The surface covered by this binder was a long, mostly helical face of a vanadium chloroperoxidase-related protein from Deinococcus. Leucines and alanines lined one end and aromatic side chains clustered at the other, with a few charged groups along the way. The binder, a 66-residue miniprotein, laid two helices along it. All the structures and binding outcomes here were predicted by computer, and none was measured.

Target sequence: MTPLGLWIEEALRLGEQARLGGSDLAQVLAATAVAGHDAFISCWQGKFEYNVARPQSWMDHVQPGWAPSLPTPPFPSYPSGHATVSGAAAEVLAQFFPLQARQLRRDARDAAFSRVVGGIHWGVDGVAGLDVGQRVARALLEKRP

Starting binder: MKLLEKVKKQKVEKIKIVRSLAEYFAEHYDTLSESERKDIAKMLAKVVEISMDQFEEIMEELLKKQ

Folding the sequences together gives this model.
């Protein structure tokens, strides 16, 4: 399950707090949704290309008996989908709400890091995911007339 | 390859649905309740999440053949 729903709820909250009109707020919601979707697809292109093993697979060989605190998904580790979606969503919102941009980008980093702490991702999976997501979001916003 | 082409077309279809929901939101914003605005936001998320789940399933199957 990706965090996109939570980011879209945040988009609605921020837009209403800033008293955006309905048309502007609709643009924020749609851009967040599309950026998350595009980022997820880009993330899977990387997963398919590199097929990086997850921490649990490696730990089964080097430290038998170790187990992550989160369930390990049955697909490649790199890059992190959670991090990629969060990176994209946060960057869209950072562009629309510059006063909250620093906190929004921090929230995306915290979400990505929580997967590393849970033992199901490598740190580089999160960093790469955030970067992919940010790049997707920026490309999406730059294409609009 | 044919399967990936179908996924790309489904992405375009889902983006159209997102656009339609956003247009409805923009047109009716002043009369929508707080609860209704949240429900539309959840619908936007769900449309995209369904598309992502379908794409993920396809990619998992392709990886098994890699």
């Amino acid at each position: 399950m990706t965090p996109l729903g939570l980011w879209i709820e945040e988009a609605l909250r921020l837009g209403e707090q800033a008293r955006l009109g309905g048309s502007d707020l609709a643009q924020v919601l749609a851009a967040t949704a599309v950026a998350g979707h595009d980022a997820f697809i880009s993330c899977w292109q990387g997963k398919f290309e590199y097929n990086v093993a997850r921490p649990q697979s490696w730990m089964d060989h080097v430290q038998p008996g170790w187990a992550p605190s989160l369930p390990t998904p049955p697909f490649p580790s790199y890059p992190s989908g959670h991090a990629t979606v969060s990176g994209a969503a946060a960057e869209v919102l950072a562009q629309f709400f510059p006063l909250q941009a620093r906190q929004l980008r921090r929230d995306a980093r915290d979400a990505a890091f929580s997967r590393v702490v849970g033992g199901i991702h490598w740190g580089v999976d999160g960093v790469a995911g955030l970067d992919v997501g940010q790049r997707v979001a920026r490309a999406l916003l730059e294409k609009r007339p | 390859m044919k399967l990936l082409e179908k996924v790309k077309k489904q992405k375009v279809e889902k983006i159209k649905i997102v656009r339609s929901l956003a247009e409805y939101f923009a047109e009716h914003y002043d009369t929508l309740s707080e609860s209704e605005r949240k429900d539309i936001a959840k619908m936007l998320a769900k449309v995209v999440e369904i598309s992502m789940d379908q794409f993920e399933e396809i990619m998992e199957e392709l990886l098994k053949k890699q």

## Design 1: positions 22 and 37

Replacing the binder's Ala22→Tyr and Arg37→Lys was predicted to leave the target held far more weakly. No reliable bound arrangement emerged. Ala22 had only grazed the target's Ala26 and Ala30, perhaps leaving no room for a ring, while Arg37 had formed a salt bridge with the target's Glu16. Either replacement could have been responsible.

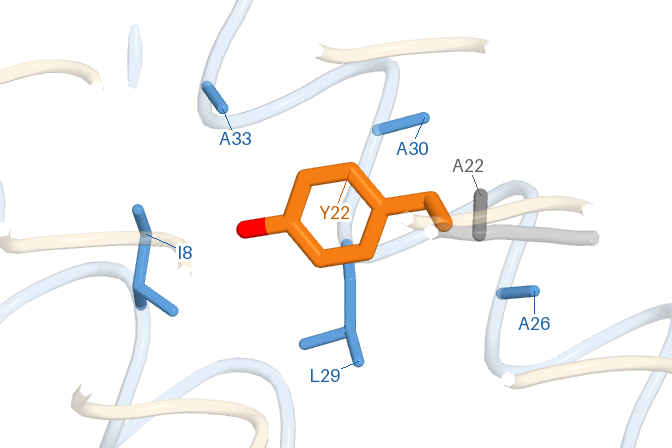
Ala22→Tyr near the target's Ala26 and Ala30, with the old side chain gray, the new one orange and target residues blue. These views use one predicted model apiece and draw its polar contacts as dashes; the description keeps to bonds found in a majority of the models.

## Design 2: positions 48 and 51

With Val48→Arg and Ser51→Thr in the binder, predicted binding went down sharply. Again, the model could not place the binder with confidence. Val48 had rested against the target's Leu4, Ala33 and His37, probably an awkward spot for a long, charged side chain. Ser51 had hydrogen-bonded to that same histidine.

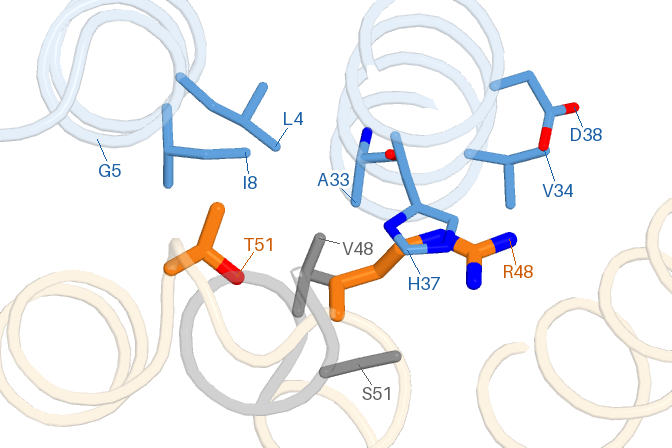
Val48→Arg and Ser51→Thr near the target's Leu4, Ala33 and His37.

## Design 3: positions 15 and 49

Judged against the best design so far, still the starting one, Ile15→Leu and Glu49→Met conferred no real change in predicted binding. Leucine sat more firmly against the target's Val34, while methionine traded a hydrogen bond to the backbone of the target's Gly5 for simple packing. Neither replacement was kept.

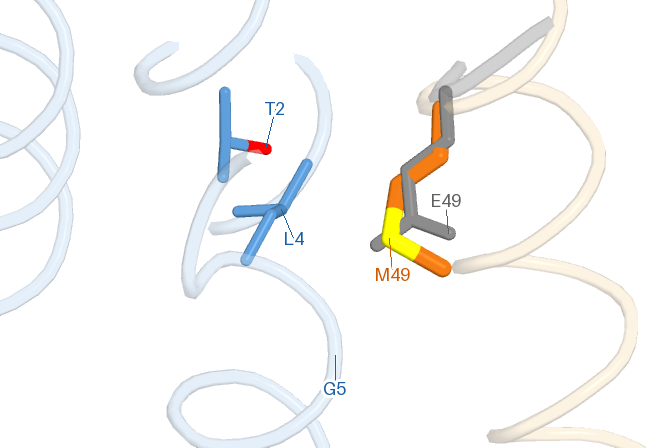
Glu49→Met beside the target's Thr2, Leu4 and Gly5.

## Design 4: positions 45 and 63

The computed outcome of Ala45→Thr and Leu63→Phe was essentially unchanged binding. Threonine settled against the target's Gly5, which lost its hydrogen bond from the binder's Glu49. Phenylalanine kept the target's Phe48 and reached Asn51, but gave up Trp44 and Pro76. These trades may have balanced, and the starting design stayed.

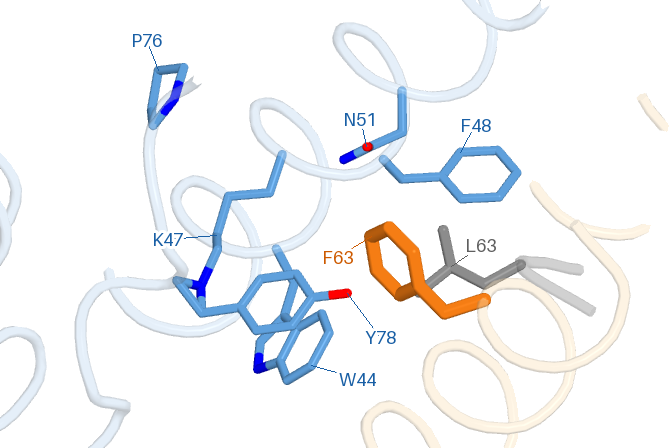
Leu63→Phe among the target's Trp44, Phe48, Asn51 and Pro76.

## Design 5: positions 26 and 52

Adopting Ala26→Glu and Met52→Ile was expected to weaken the hold on the target. Glutamate added a hydrogen bond to the target's Ser23. Isoleucine, shorter and more branched than methionine, kept the target's Thr2 and Phe40 but lost His37, as did the binder's Val48. That thinner packing may have outweighed the new bond.

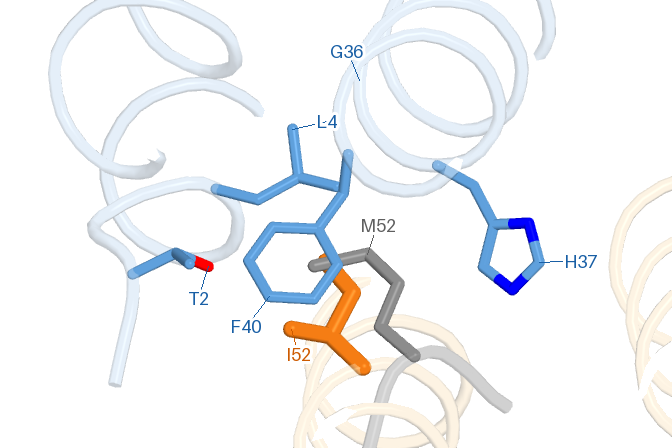
Met52→Ile near the target's Thr2, His37 and Phe40.

## Design 6: positions 45 and 60

When the binder took Ala45→Gln and Glu60→Pro, modelled binding fell steeply. Glutamine met the target's Gly5 and proline retained its Phe75, but the binder's distant Phe25 came away from the target's Leu12. Proline cannot donate a backbone hydrogen bond, so a disturbed second helix was one plausible cause.

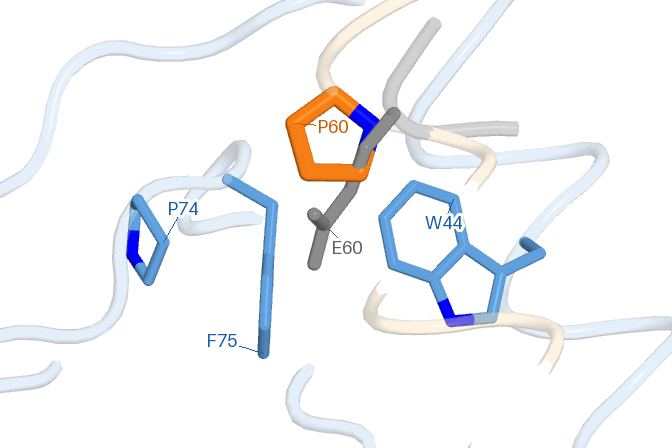
Glu60→Pro near the target's Trp44, Pro74 and Phe75.

## Design 7: positions 25 and 60

Compared with the best design so far, Phe25→Tyr and Glu60→Arg greatly diminished predicted binding. The binder's Phe25 had nestled among the target's Leu12, Leu25, Ala26 and Leu29. Tyrosine lost Leu12, perhaps because its hydroxyl suited this oily pocket poorly. Arginine, meanwhile, only brushed the target's Phe75, where glutamate had packed.

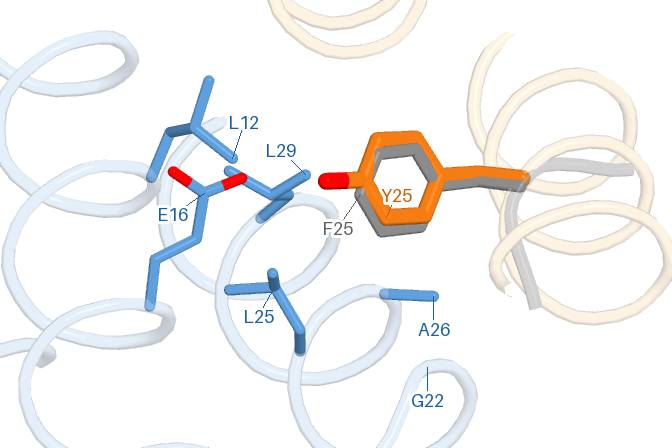
Phe25→Tyr among the target's Leu12, Leu25, Ala26 and Leu29.

## Design 8: positions 55 and 60

The result of Phe55→Met and Glu60→Asp was about the same predicted binding, and neither was carried forward. Methionine preserved packing with the target's Phe40, Ile41 and Trp44, and its backbone hydrogen-bonded to that tryptophan. Aspartate made no lasting contact. Position 55 thus seemed not to require a ring.

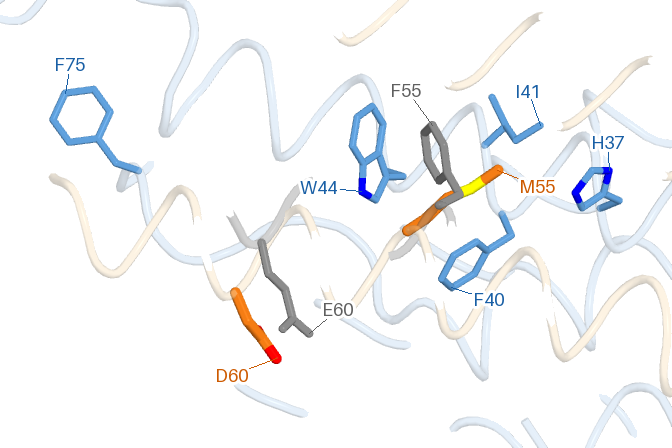
Phe55→Met and Glu60→Asp near the target's Phe40, Ile41, Trp44 and Phe75.

## Design 9: positions 18 and 29

Introducing Val18→Ala and Tyr29→Phe was predicted to loosen the binder's grip considerably. Alanine no longer reached the target's Ala30, and phenylalanine kept its Gly22 but lost its Leu25. Both replacements removed atoms from the first helix where it met the target, so both may have contributed.

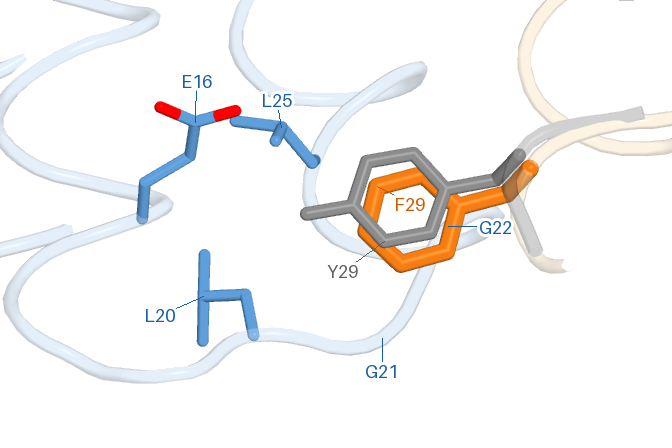
Tyr29→Phe near the target's Gly22 and Leu25.

## Design 10: positions 26 and 56

With Ala26→Leu and Glu56→Leu, computed binding dropped a long way. There was no trustworthy complex to inspect. The binder's Ala26 had touched the target's Ser23, and Glu56 had lain against the target's Phe40, Trp44 and Phe75. Leucine might seem a natural partner for those rings, and the contacts left the loss unexplained.

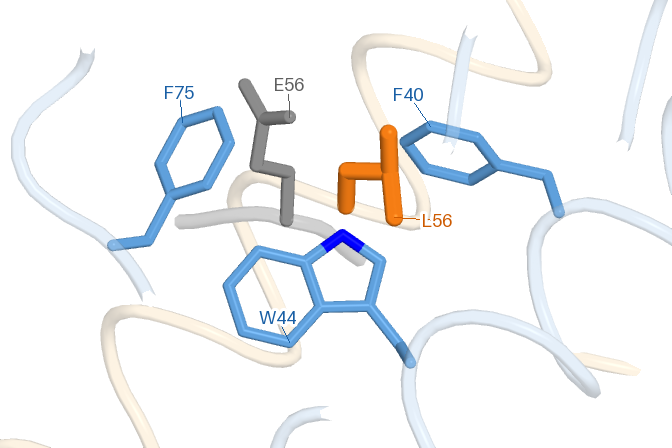
Glu56→Leu, laid onto the earlier design's pose, near the target's Phe40, Trp44 and Phe75.

## Design 11: positions 11 and 18

Set against the best design so far, Lys11→Arg and Val18→Pro conferred much weaker predicted binding. The binder's placement was uncertain here too. Arginine could in principle preserve lysine's salt bridge to the target's Asp38. Proline was the likelier culprit, since it could bend the first helix where valine had met the target's Ala30.

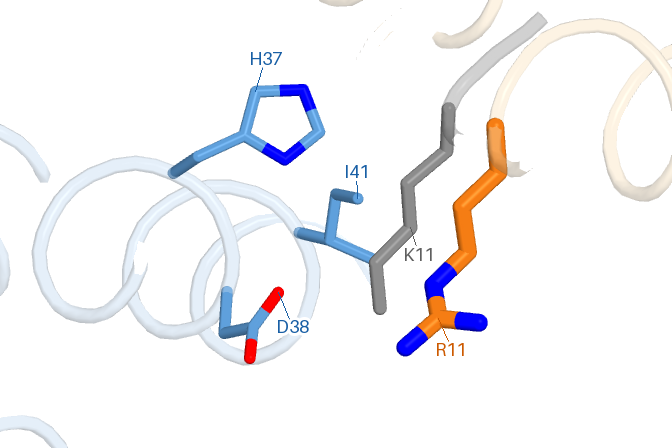
Lys11→Arg, laid onto the earlier design's pose, near the target's His37, Asp38 and Ile41.

## Design 12: positions 25 and 55

The outcome of Phe25→Leu and Phe55→Leu was a predicted loss of binding. At binder position 25, leucine retained only the target's Leu25, and at 55 only its Phe40. The smaller side chains apparently underfilled both sites. The binder's Glu34 also came close to the target's Glu16, pairing like charges.

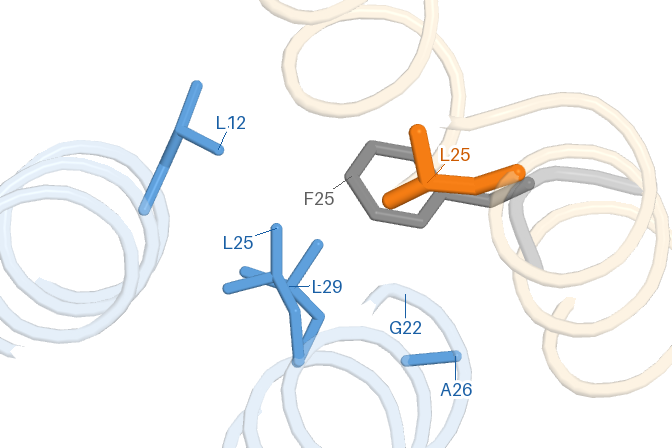
Phe25→Leu among the target's Leu12, Leu25, Ala26 and Leu29.

## Design 13: positions 11 and 26

With Lys11→Arg and Ala26→Arg adopted, the target was expected to be held about as tightly. Arg11 maintained the salt bridge to the target's Asp38 and the packing on His37 and Ile41, while Arg26 still touched the target's Ser23. Neither was kept, but this tolerance strengthened the suspicion of proline in design 11.

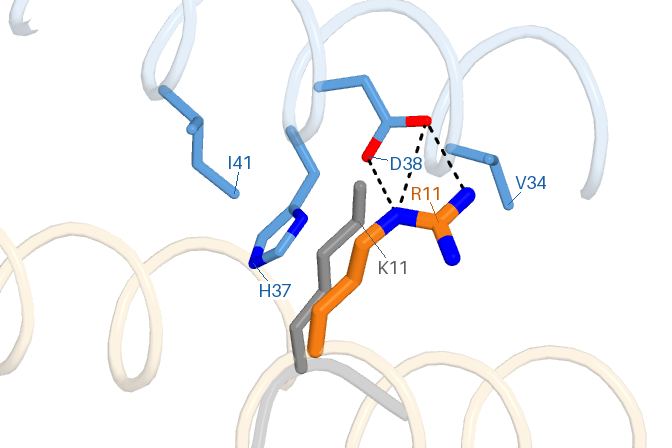
Lys11→Arg beside the target's His37, Asp38 and Ile41.

## Design 14: positions 11 and 29

When Lys11→Glu and Tyr29→Phe were made, predicted binding went down substantially. Glutamate hydrogen-bonded to the target's His37, but the charge reversal removed the salt bridge to Asp38. Phenylalanine again lost the target's Leu25. The binder's Val18, Phe25 and Ala26 also shed contacts, suggesting that the first helix had shifted.

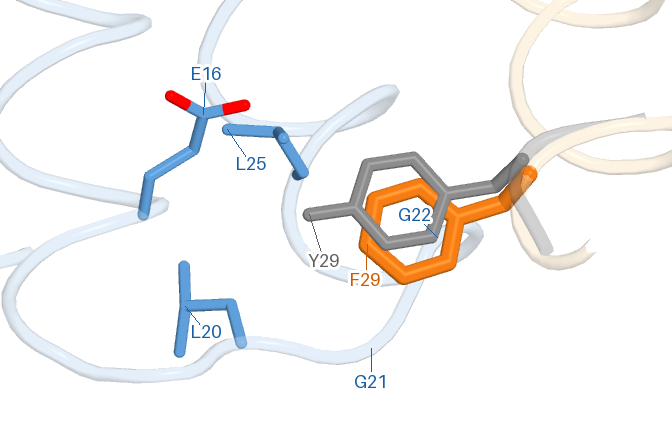
Tyr29→Phe near the target's Gly21, Gly22 and Leu25.

## Design 15: positions 14 and 63

Judged against the starting binder, Lys14→Phe and Leu63→Met conferred improved predicted binding. Lysine had made no stable contact, whereas phenylalanine covered the target's Ala33, Val34 and His37. Methionine kept the target's Phe48 and Pro76, exchanging Trp44 for Asn51. Burying more surface under the new ring was an appealing explanation, though neither replacement was tried alone. This became the best design so far, and both carried forward.

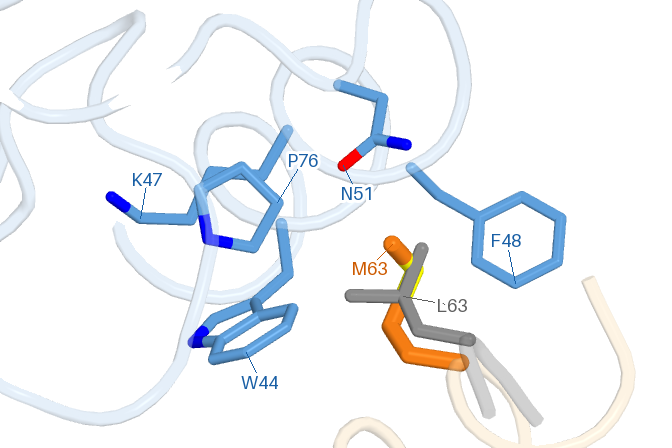
Leu63→Met among the target's Trp44, Phe48, Asn51 and Pro76.

## Design 16: positions 44 and 56

The modelled outcome of Leu44→Gln and Glu56→Asn, added to design 15, was a large loss of binding. Glutamine put a polar amide against the target's Leu29 and Ala33 and lost Ile8. Asparagine hydrogen-bonded to the target's Trp44 but no longer packed on it or Phe75. One bond probably could not repay so much nonpolar contact.

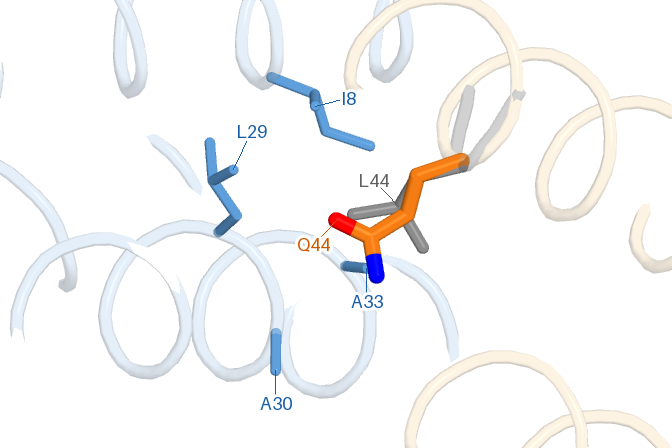
Leu44→Gln near the target's Ile8, Leu29 and Ala33.

## Design 17: positions 41 and 66

Taking on Ala41→Lys and Gln66→Val was predicted to leave the target much more loosely held. Locally, both looked attractive: lysine formed a salt bridge with the target's Glu16, and valine packed on its Phe48. Yet the binder's Leu44 and Val48 both left the target's Ala33. The longer lysine may have nudged the helix out of position.

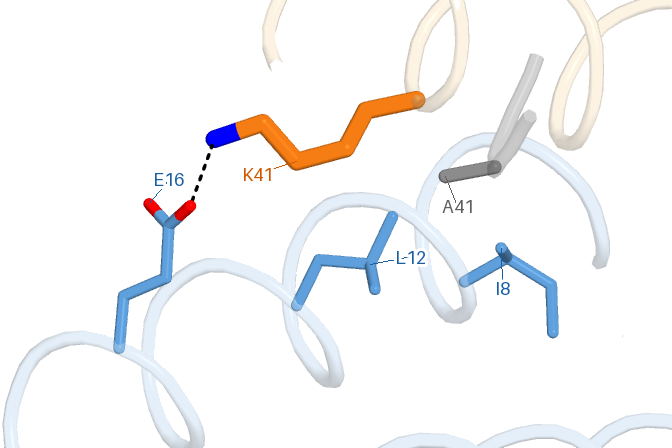
Ala41→Lys near the target's Ile8, Leu12 and Glu16.

## Design 18: positions 29 and 62

With Tyr29→Ile and Leu62→Ile in the binder, expected binding fell sharply. Ile62 still met the target's Phe48, while Ile29 kept the target's Gly22 but lost Leu25. Every replacement of Tyr29 had now lost that contact in a much poorer design, implicating the tyrosine, although a second replacement was always present.

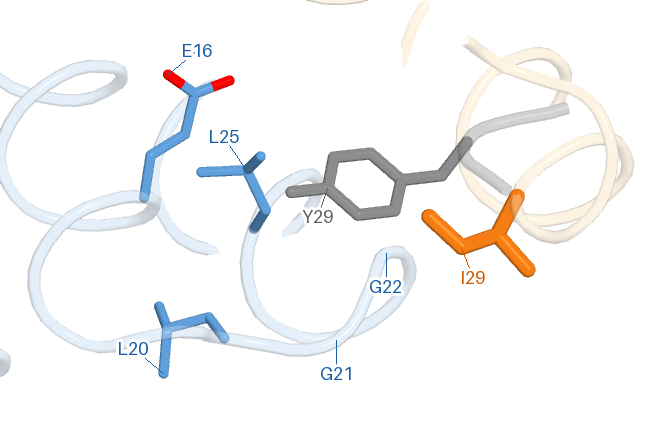
Tyr29→Ile near the target's Gly22 and Leu25.

## Design 19: positions 55 and 60

Measured against nothing but the prediction for design 15, Phe55→His and Glu60→Leu improved computed binding. Histidine kept phenylalanine's packing on the target's Phe40, Ile41 and Trp44. Leucine met Trp44, where glutamate had met the target's Phe75, and may have given the tryptophan a better nonpolar partner. A few contacts elsewhere disappeared, so the explanation remained incomplete. Both replacements were kept.

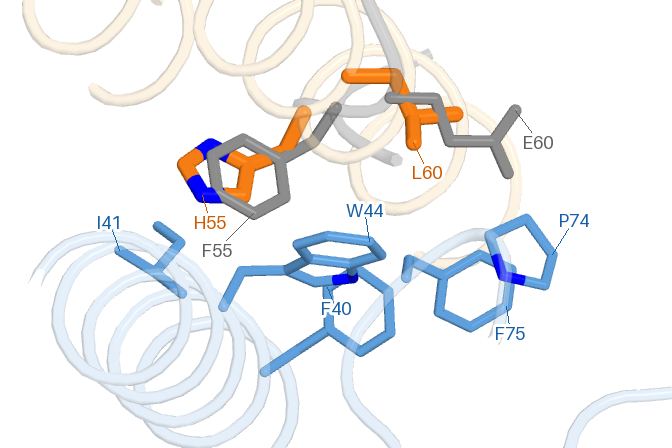
Phe55→His and Glu60→Leu near the target's Phe40, Ile41, Trp44 and Phe75.

## What the target favored

Design 19 was the best overall, with a confidently modelled interface. It differed from the start by Lys14→Phe, Phe55→His, Glu60→Leu and Leu63→Met.

Final binder: MKLLEKVKKQKVEFIKIVRSLAEYFAEHYDTLSESERKDIAKMLAKVVEISMDQHEEIMLELMKKQ

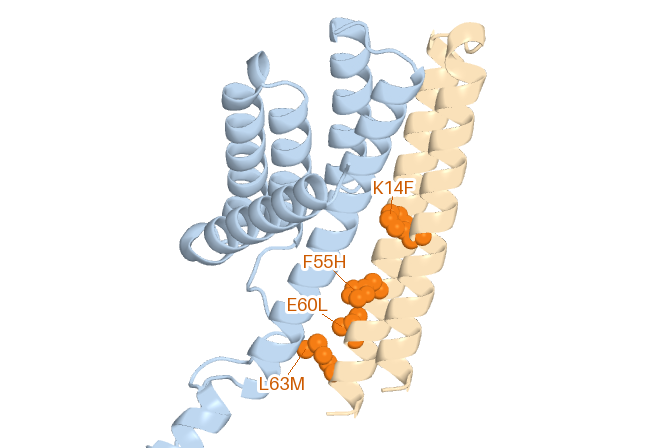
The final complex, with the target pale blue, the binder pale orange and the side chains that differ from the start as orange spheres.

Because replacements came in pairs, individual preferences remained inferences. At the target's leucine-rich end, the predictions favored Phe25 and Tyr29 on the binder. Across the middle, they favored nonpolar side chains at binder positions 14, 18, 44, 48 and 52, with Ser51 hydrogen-bonding to the target's His37. Lysine or arginine at 11 suited the target's Asp38, and the binder's Arg37 paired with the target's Glu16.

At the aromatic end, the predictions favored a binder side chain at 55 that spanned the target's Phe40, Ile41 and Trp44, as histidine, phenylalanine and methionine all did. The binder's Glu56, Met59, Leu60, Leu62 and Met63 completed the cover over the target's Trp44 and Phe48.

The predictions argued against proline within the helices, a negative charge at 11, large side chains at 22 and 41, and polar or charged groups at 25, 44 and 48. Above all, they favored preserving the packing along this face, since a new hydrogen bond or salt bridge did not rescue the poorer designs in which that packing had slipped.